Q: The target is an Hpt domain protein from Lysobacter: MTIHFPELAKLLENDQNKLQRVVWEFYRSSIKDLRRLEQAAAANEWQSVQRLAQRIQIGCLQLGEHDAANAAAGLAHSSAEFFADAYRQSLPQIVQTLDRAEEFVARGIAERNLPPDSAGVDITRH

The starting minibinder is: MKKRLSPKGRKKRKKRKEERLQAILQFLMPTFKAIFKFVIDIFANPLDDGDDDDEIEEYLELIFDTLVLFFLIVFLVFDDDDDDDDDD

A model of the two together, with the target as the first chain:
């Protein structure tokens, strides 16, 4: 599978510059939420975990990443008896999606910025 | 050679634009519904014993980041380059 974020790419008519902008903004906001979510889980603050998971779910939906969105939804709506289990089951798919987003943005910078590459400003716009 | 849009060509182009709009809406509607629910859930649940300025700022930050990404997608989806329509 060589196409990252295929539903979003199709919606953007395979415009790689537009795709890079969206994925960068998704990553920037979602990595903050993931770090906060992990801190809240370590502190047993499960209401915060669930609120942050719901936020990440929405970000995944905005990218068309349905497997990660479903994992985040499972965590966001888990019952008190199953918070830790839901966290353990859901976290790997959430992390995997953020890793793919990071790799996509980093690879796009390296491959798209061959000479001439003076237009890196669009990526720093965030 | 005369470049013209026959009635058949205009009808086909209009149908493609309508199909694209429908696909965009089908993608964005579940996302908008999820955003709306998220915002409602924040206001429907009373603030716990941490109802200070920091908690309110956290909620606003989460809503703001969500809206920024949503409207970025909407803006880029509807960012129309007239010349690109002919290539696709």
């Amino acid at each position: 599978m060589t196409i990252h974020f295929p539903e979003l790419a199709k919606l953007l008519e395979n415009d790689q510059n537009k795709l890079q902008r969206v994925v960068w903004e998704f990553y920037r906001s979602s990595i903050k939420d993931l770090r906060r979510l992990e801190q809240a889980a370590a502190a047993n603050e499960w209401q915060s975990v669930q609120r942050l998971a719901q936020r990440i779910q929405i970000g995944c939906l905005q990218l068309g990443e349905h497997d990660a969105a479903n994992a985040a939804a499972g965590l966001a709506h888990s019952s008190a008896e199953f918070f830790a289990d839901a966290y353990r089951q859901s976290l790997p798919q959430i992390v995997q999606t953020l890793d793919r987003a990071e790799e996509f943005v980093a690879r796009g910078i390296a491959e798209r910025n061959l000479p001439p590459d003076s237009a890196g400003v669009d990526i720093t716009r965030h | 050679m005369k470049k013209r849009l026959s009635p058949k060509g205009r009808k086909k182009r209009k149908k493609r634009k309508e199909e694209r709009l429908q696909a965009i809406l089908q993608f964005l509607m579940p996302t908008f519904k999820a955003i709306f629910k998220f915002v409602i859930d924040i206001f429907a649940n009373p603030l716990d014993d941490g109802d200070d300025d920091d908690e309110i700022e956290e909620y606003l930050e989460l809503i703001f980041d969500t809206l920024v990404l949503f409207f970025l997608i909407v803006f880029l989806v509807f960012d129309d380059d007239d010349d690109d329509d002919d290539d696709d």

How does it sit?

A: Two binder helices lie across a largely helical site. Hydrophobic side chains cover target Leu11, Val22, Phe26 and Ile58, while acidic ones pair with target Arg28, Lys32 and Arg36. All structures and outcomes here come from a prediction model, not from measurement.

Q: What does p.Thr31Val do to the binder?

A: It comes out ahead in the prediction and becomes the best design so far. In the first helix, valine keeps threonine's contact with target Gln62 and adds Leu61. Trading a hydroxyl for a methyl probably suits that greasy neighbour.

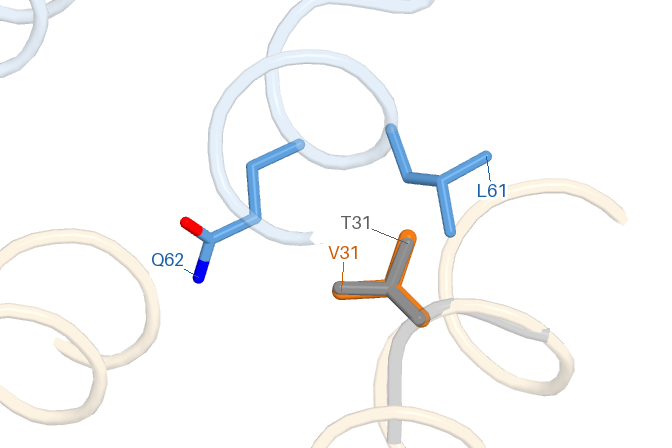
The p.Thr31Val edit beside target Leu61 and Gln62, with the old side chain gray, the new one orange and target residues blue. Here and below, any dashes link polar atoms that lie close in one sampled model; the text follows the consensus of the predictions, so the two can differ.

Q: Next, p.Thr66Trp + p.Val77Leu + p.Asp79Glu?

A: This candidate ranks far worse. In the second helix, tryptophan lies against target Arg55 and Ile58 but loses threonine's hydrogen bond with Gln62. Leu77 adds target Leu12, while Glu79, in the tail, lets go of target Lys18. The bulky ring may disturb the fit, though no edit is isolated.

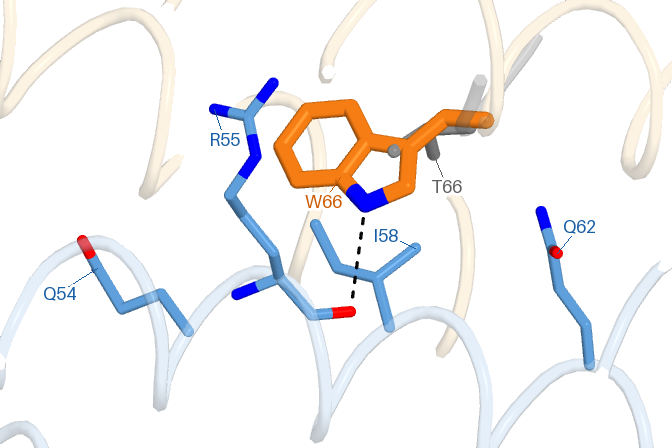
The p.Thr66Trp edit with target Arg55, Ile58 and Gln62.

Q: And p.Ile24Phe + p.Tyr59Phe + p.Glu61Asp?

A: It falls far behind in the prediction. Phe24 only grazes target Leu11, which isoleucine covered, and Phe59 still meets target Arg51. Asp61, perhaps too short, loses the salt bridges to target Lys32 and Arg36.

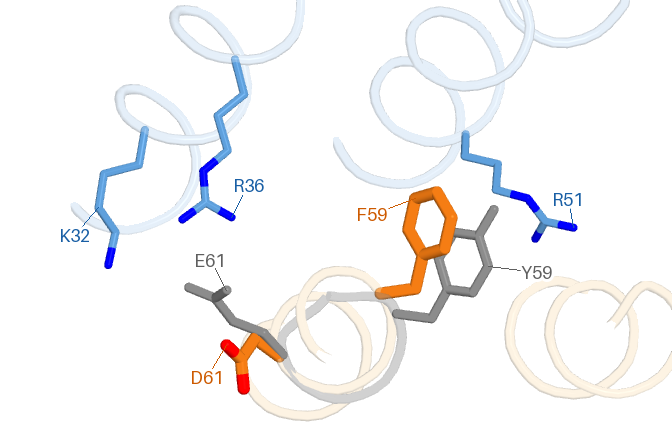
The p.Glu61Asp and p.Tyr59Phe edits with target Lys32, Arg36 and Arg51.

Q: What about p.Ala23Ile + p.Leu69Gln + p.Ile73Tyr?

A: The model finds binding far less likely and cannot place the binder reliably. Ala23 was peripheral, but Leu69 and Ile73 covered the patch around target Val22 and Phe26, which may tolerate polar groups poorly.

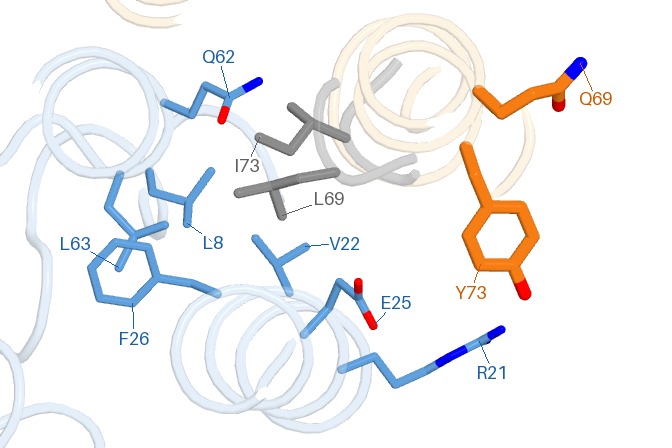
The p.Leu69Gln and p.Ile73Tyr edits, laid onto the earlier pose, with target Val22, Phe26 and Gln62.

Q: How does p.Tyr59Asn + p.Leu69Phe + p.Leu72Phe fare?

A: It ranks better, and all three edits carry forward. Phe69 keeps leucine's contacts with target Glu25, Phe26 and Gln62 and adds Val22, plausibly filling that patch more fully. Phe72 shifts from target Val22 and Glu25 to Arg21, and Asn59 eases away from target Arg51. The gain comes despite the loss of binder Glu61's salt bridges, and the credit cannot be divided.

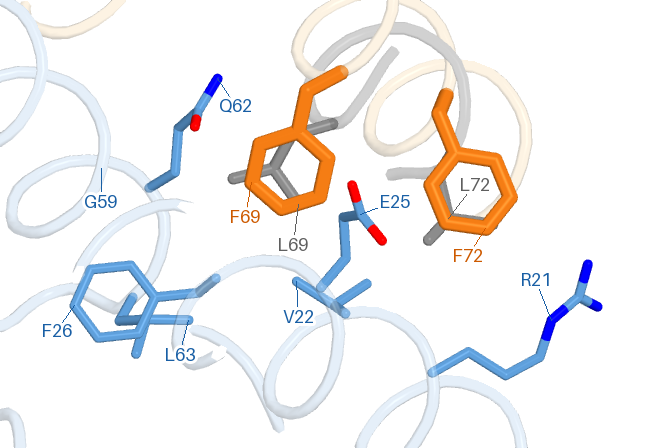
The p.Leu69Phe and p.Leu72Phe edits with target Arg21, Val22, Glu25 and Phe26.

Q: What happens with p.Phe38Gln?

A: A weaker binder is expected. The first helix's Phe38 lies against target Arg51, Gln54, Arg55 and Ile58, whereas glutamine reaches neither arginine. A polar amide probably covers their hydrocarbon stems less well.

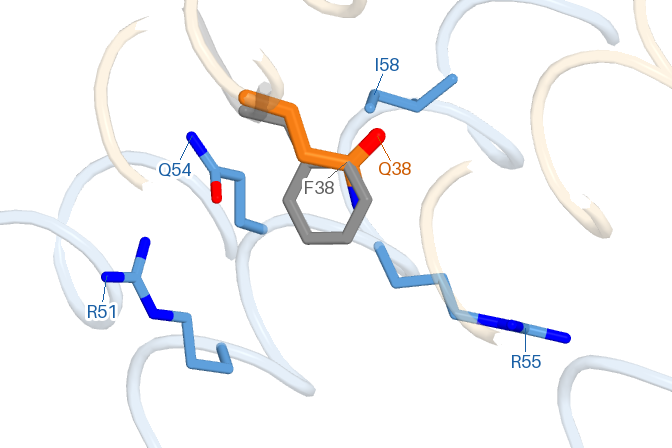
The p.Phe38Gln edit with target Arg51, Gln54, Arg55 and Ile58.

Q: And p.Lys37Gln + p.Val77Leu + p.Asp79Lys?

A: The ranking hardly moves, so none is kept. Position 37 stays marginal, Leu77 sits closer to target Leu11 and Leu12, and Lys79 retains the backbone hydrogen bond to target Lys18, which needs no particular side chain.

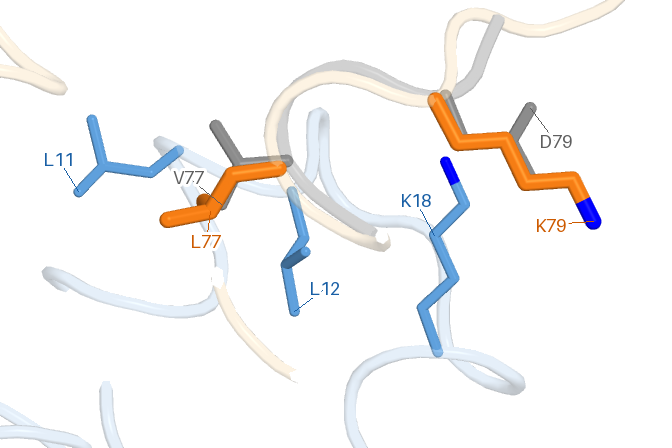
The p.Val77Leu and p.Asp79Lys edits with target Leu11, Leu12 and Lys18.

Q: Then p.Phe38Gln + p.Phe70Leu + p.Asp79Thr?

A: This ranks far worse. Gln38 again misses both target arginines, and binder Thr66 loses its hydrogen bond to target Arg55. Position 70 remains marginal and Thr79 keeps the backbone bond, so the contacts only partly explain the larger drop.

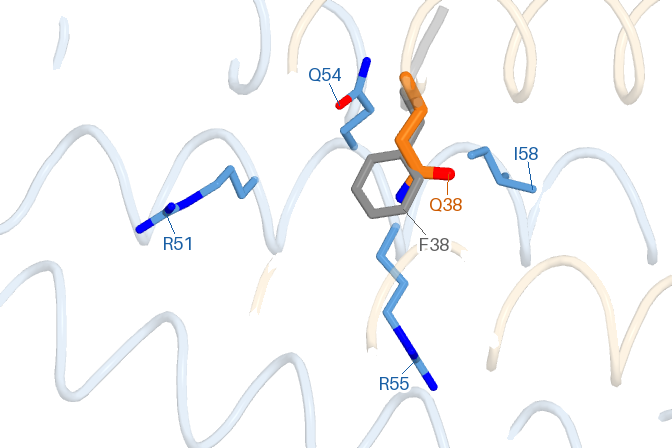
The p.Phe38Gln edit with target Arg51, Gln54, Arg55 and Ile58.

Q: What of p.Pro30Thr + p.Glu55Gln + p.Leu62Asp?

A: A stronger binder is predicted, and it becomes the best design so far. Leu62 merely rested against target Arg55, whereas aspartate adds salt bridges to Arg36 and Arg51. Binder Glu58 also pairs with target Arg51. Thr30 settles against target Leu61, and Gln55 stays peripheral. Matching the arginine cluster's charge is a plausible reason, though removing a helix proline may also help.

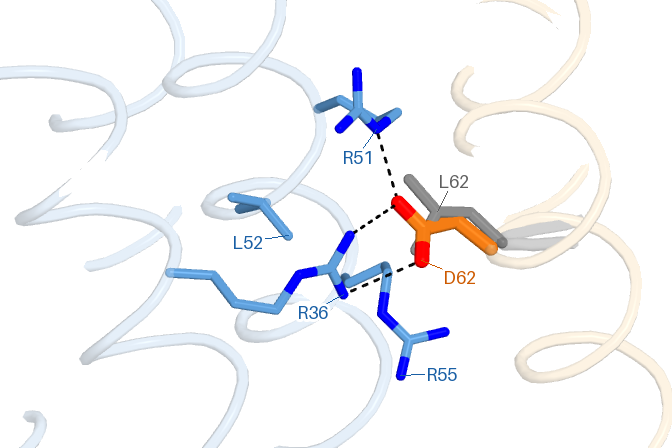
The p.Leu62Asp edit with target Arg36, Arg51 and Arg55.

Q: Next, p.Phe38Leu + p.Phe75Tyr + p.Val77Leu?

A: It comes out level in the prediction and is not kept. Leu38 gives up target Arg55 but holds Arg51, Gln54 and Ile58. Tyr75 stays off the target, and Leu77 adds target Leu12.

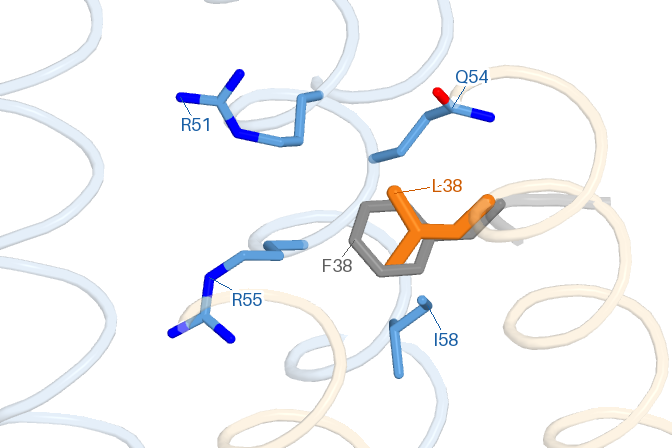
The p.Phe38Leu edit with target Arg51, Gln54, Arg55 and Ile58.

Q: And p.Arg20Leu + p.Ile42Thr + p.Asp82Met?

A: By the model it is far less likely to bind, and its placement is uncertain. Leucine cannot reproduce Arg20's salt bridge to target Glu13 or its hydrogen bond to the Leu11 backbone. Ile42 had leaned on target Arg51, while Asp82 had no lasting partner. Either first-helix edit could be responsible.

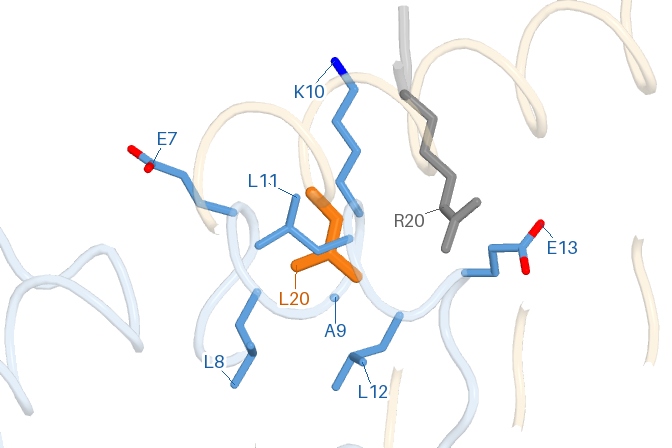
The p.Arg20Leu edit, laid onto the earlier pose, with target Leu11 and Glu13.

Q: How about p.Ile24Trp + p.Val31Tyr + p.Asp62Tyr?

A: It ranks far worse, with no dependable binding arrangement. Large rings replace compact side chains facing target Leu11, Leu61 and the arginine cluster. Crowding and the loss of Asp62's charge are both plausible causes.

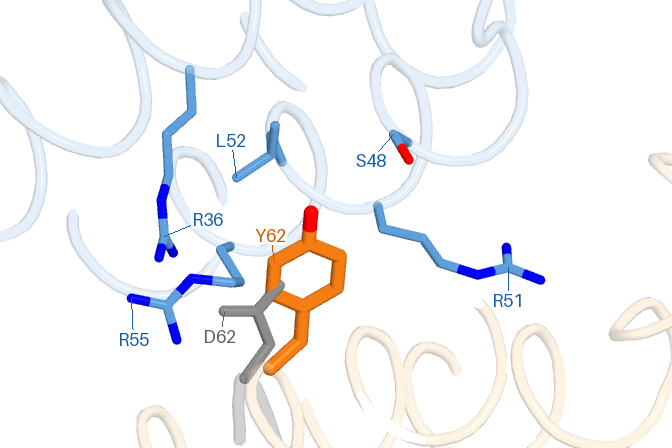
The p.Asp62Tyr edit with target Arg36, Arg51 and Arg55.

Q: What does p.Ala34Gln + p.Phe38Leu + p.Asn45Leu do?

A: Predicted binding is about the same, so the design stays as it is. Gln34 reaches farther than alanine, hydrogen bonding to target Gln57 and touching Ile58 and Leu61. Leu38 again lacks target Arg55, and loop position 45 still meets target Gln47. New contacts need not bring a net gain.

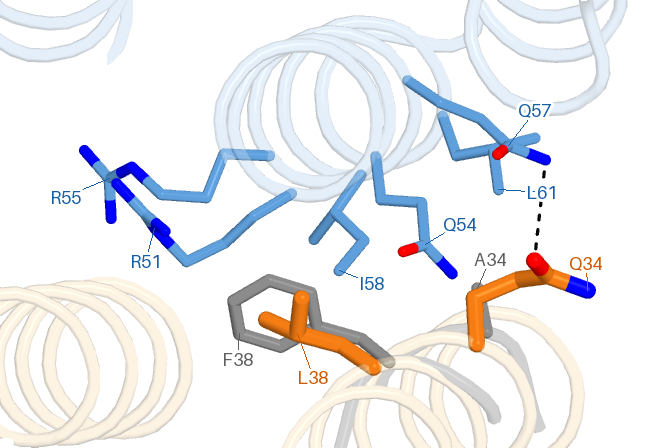
The p.Phe38Leu and p.Ala34Gln edits with target Arg51, Gln57, Ile58 and Leu61.

Q: Then p.Val31Tyr + p.Asp41Glu + p.Thr66Ile?

A: The prediction puts it far behind. Tyr31 trades target Leu61 for Ile58, and Ile66 lacks the hydroxyl that bonded to target Arg55. Binder Glu58 and Asp62 both lose target Arg36. Glu41 keeps a hydrogen bond to target Gln54 and adds one to His77, apparently without compensating.

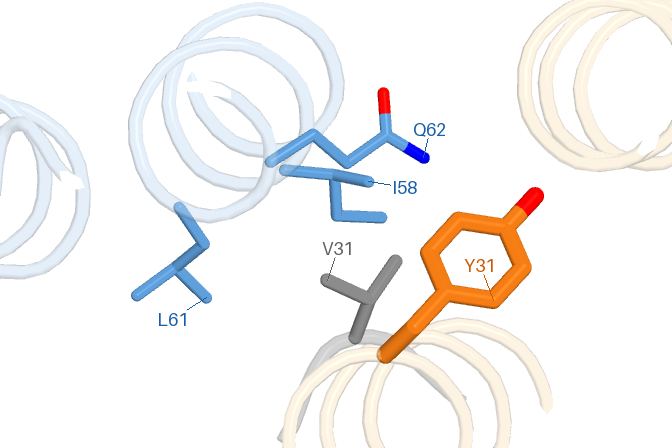
The p.Val31Tyr edit with target Ile58, Leu61 and Gln62.

Q: And p.Asp62Glu + p.Ile73Val + p.Leu76Lys?

A: A much weaker binder is expected. Glu62 keeps the salt bridge to target Arg36 but not Arg51, and binder Glu58 loses both. The smaller Val73 drops target Gln62, while Lys76 brings positive charge near target Arg21. Any of these could hurt.

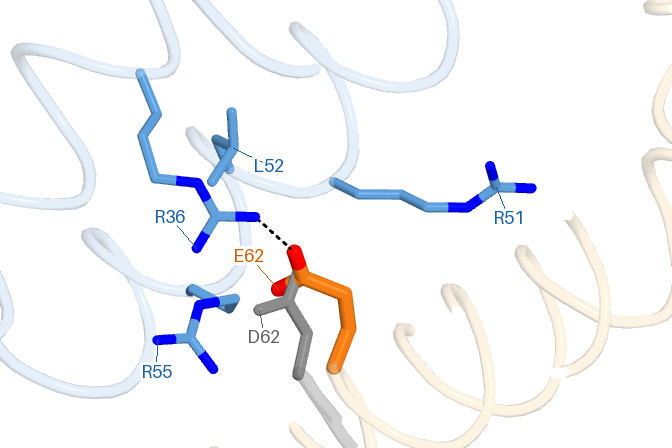
The p.Asp62Glu edit with target Arg36, Arg51 and Arg55.

Q: What about p.Phe75Tyr?

A: It ranks about the same and is not kept. Neither ring at this second-helix position makes lasting contact with the target.

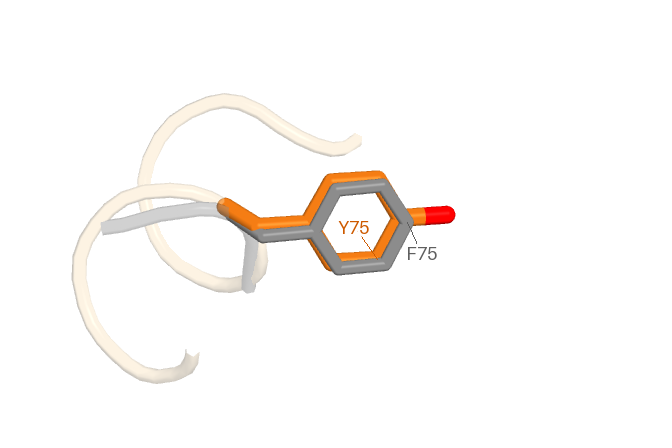
The p.Phe75Tyr edit, with no target residue close enough to draw.

Q: And p.Gly9Gln?

A: The prediction is essentially unchanged, and glycine stays. Early in the first helix, neither residue engages the target.

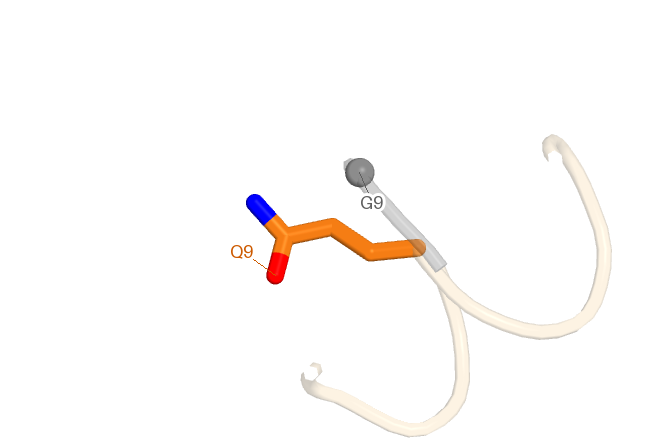
The p.Gly9Gln edit, with no target residue close enough to draw.

Q: How does p.Phe38Val + p.Leu76Phe + p.Val77Ala fare?

A: It comes out far behind in the prediction. Of phenylalanine's partners, Val38 keeps only target Gln54, and Ala77 withdraws from target Leu11. Phe76 adds target Arg21 and Val22, but the two smaller side chains probably leave too much uncovered.

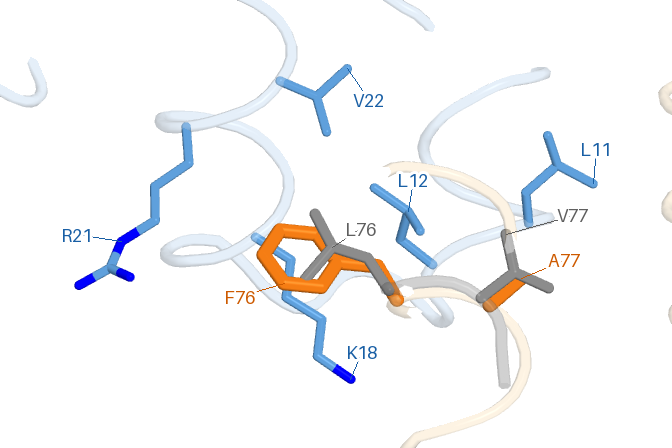
The p.Leu76Phe and p.Val77Ala edits with target Leu11, Arg21 and Val22.

Q: And p.Phe38Leu?

A: It ranks about level, so phenylalanine stays. Leucine loses target Arg55 but, unlike glutamine or valine, still reaches Arg51. This suggests the position needs hydrophobic reach more than an aromatic ring.

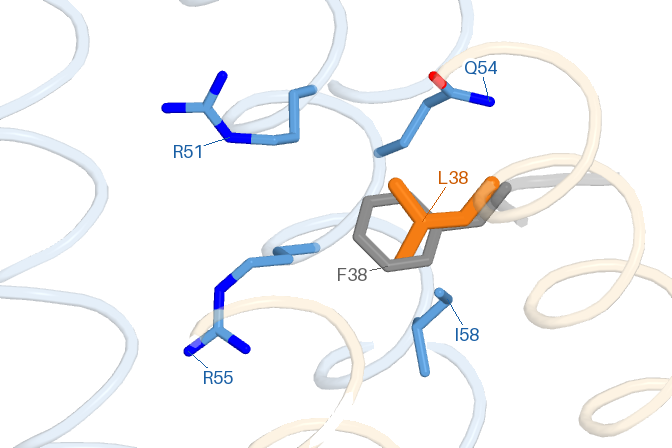
The p.Phe38Leu edit with target Arg51, Gln54, Arg55 and Ile58.

Q: Which design is best overall?

A: The one carrying p.Pro30Thr + p.Thr31Val + p.Glu55Gln + p.Tyr59Asn + p.Leu62Asp + p.Leu69Phe + p.Leu72Phe. It ranks far better than the start, with a confidently predicted interface.

Its sequence is: MKKRLSPKGRKKRKKRKEERLQAILQFLMTVFKAIFKFVIDIFANPLDDGDDDDQIEENLEDIFDTLVFFFFIVFLVFDDDDDDDDDD

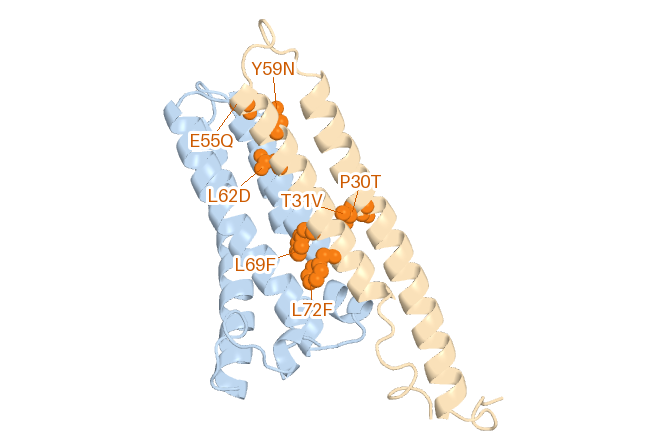
The final complex, with the target pale blue, the binder pale orange and side chains that differ from the start as orange spheres.

Q: What does this target want from a binder?

A: The predictions favor hydrophobic cover bordered by matched charges. On the binder, that means compact valine at 31 against target Leu61, and phenylalanine or leucine at 38 across target Arg51 and Ile58. Evidence from combined edits also favors Phe69 and Ile73 over the patch around target Val22, with Ile24 and valine or leucine at 77 beside target Leu11. Among polar contacts, it favors Asp62 and Glu58 facing target Arg36 and Arg51, Thr66 bonding to target Arg55, and Arg20 pairing with target Glu13.

The predictions disfavor glutamine at 38. Less certainly, since these came in groups, they argue against large rings at 24, 31, 62 and 66, polar groups at 69 and 73, shrinking 38 or 77 too far, and positive charge near target Arg21.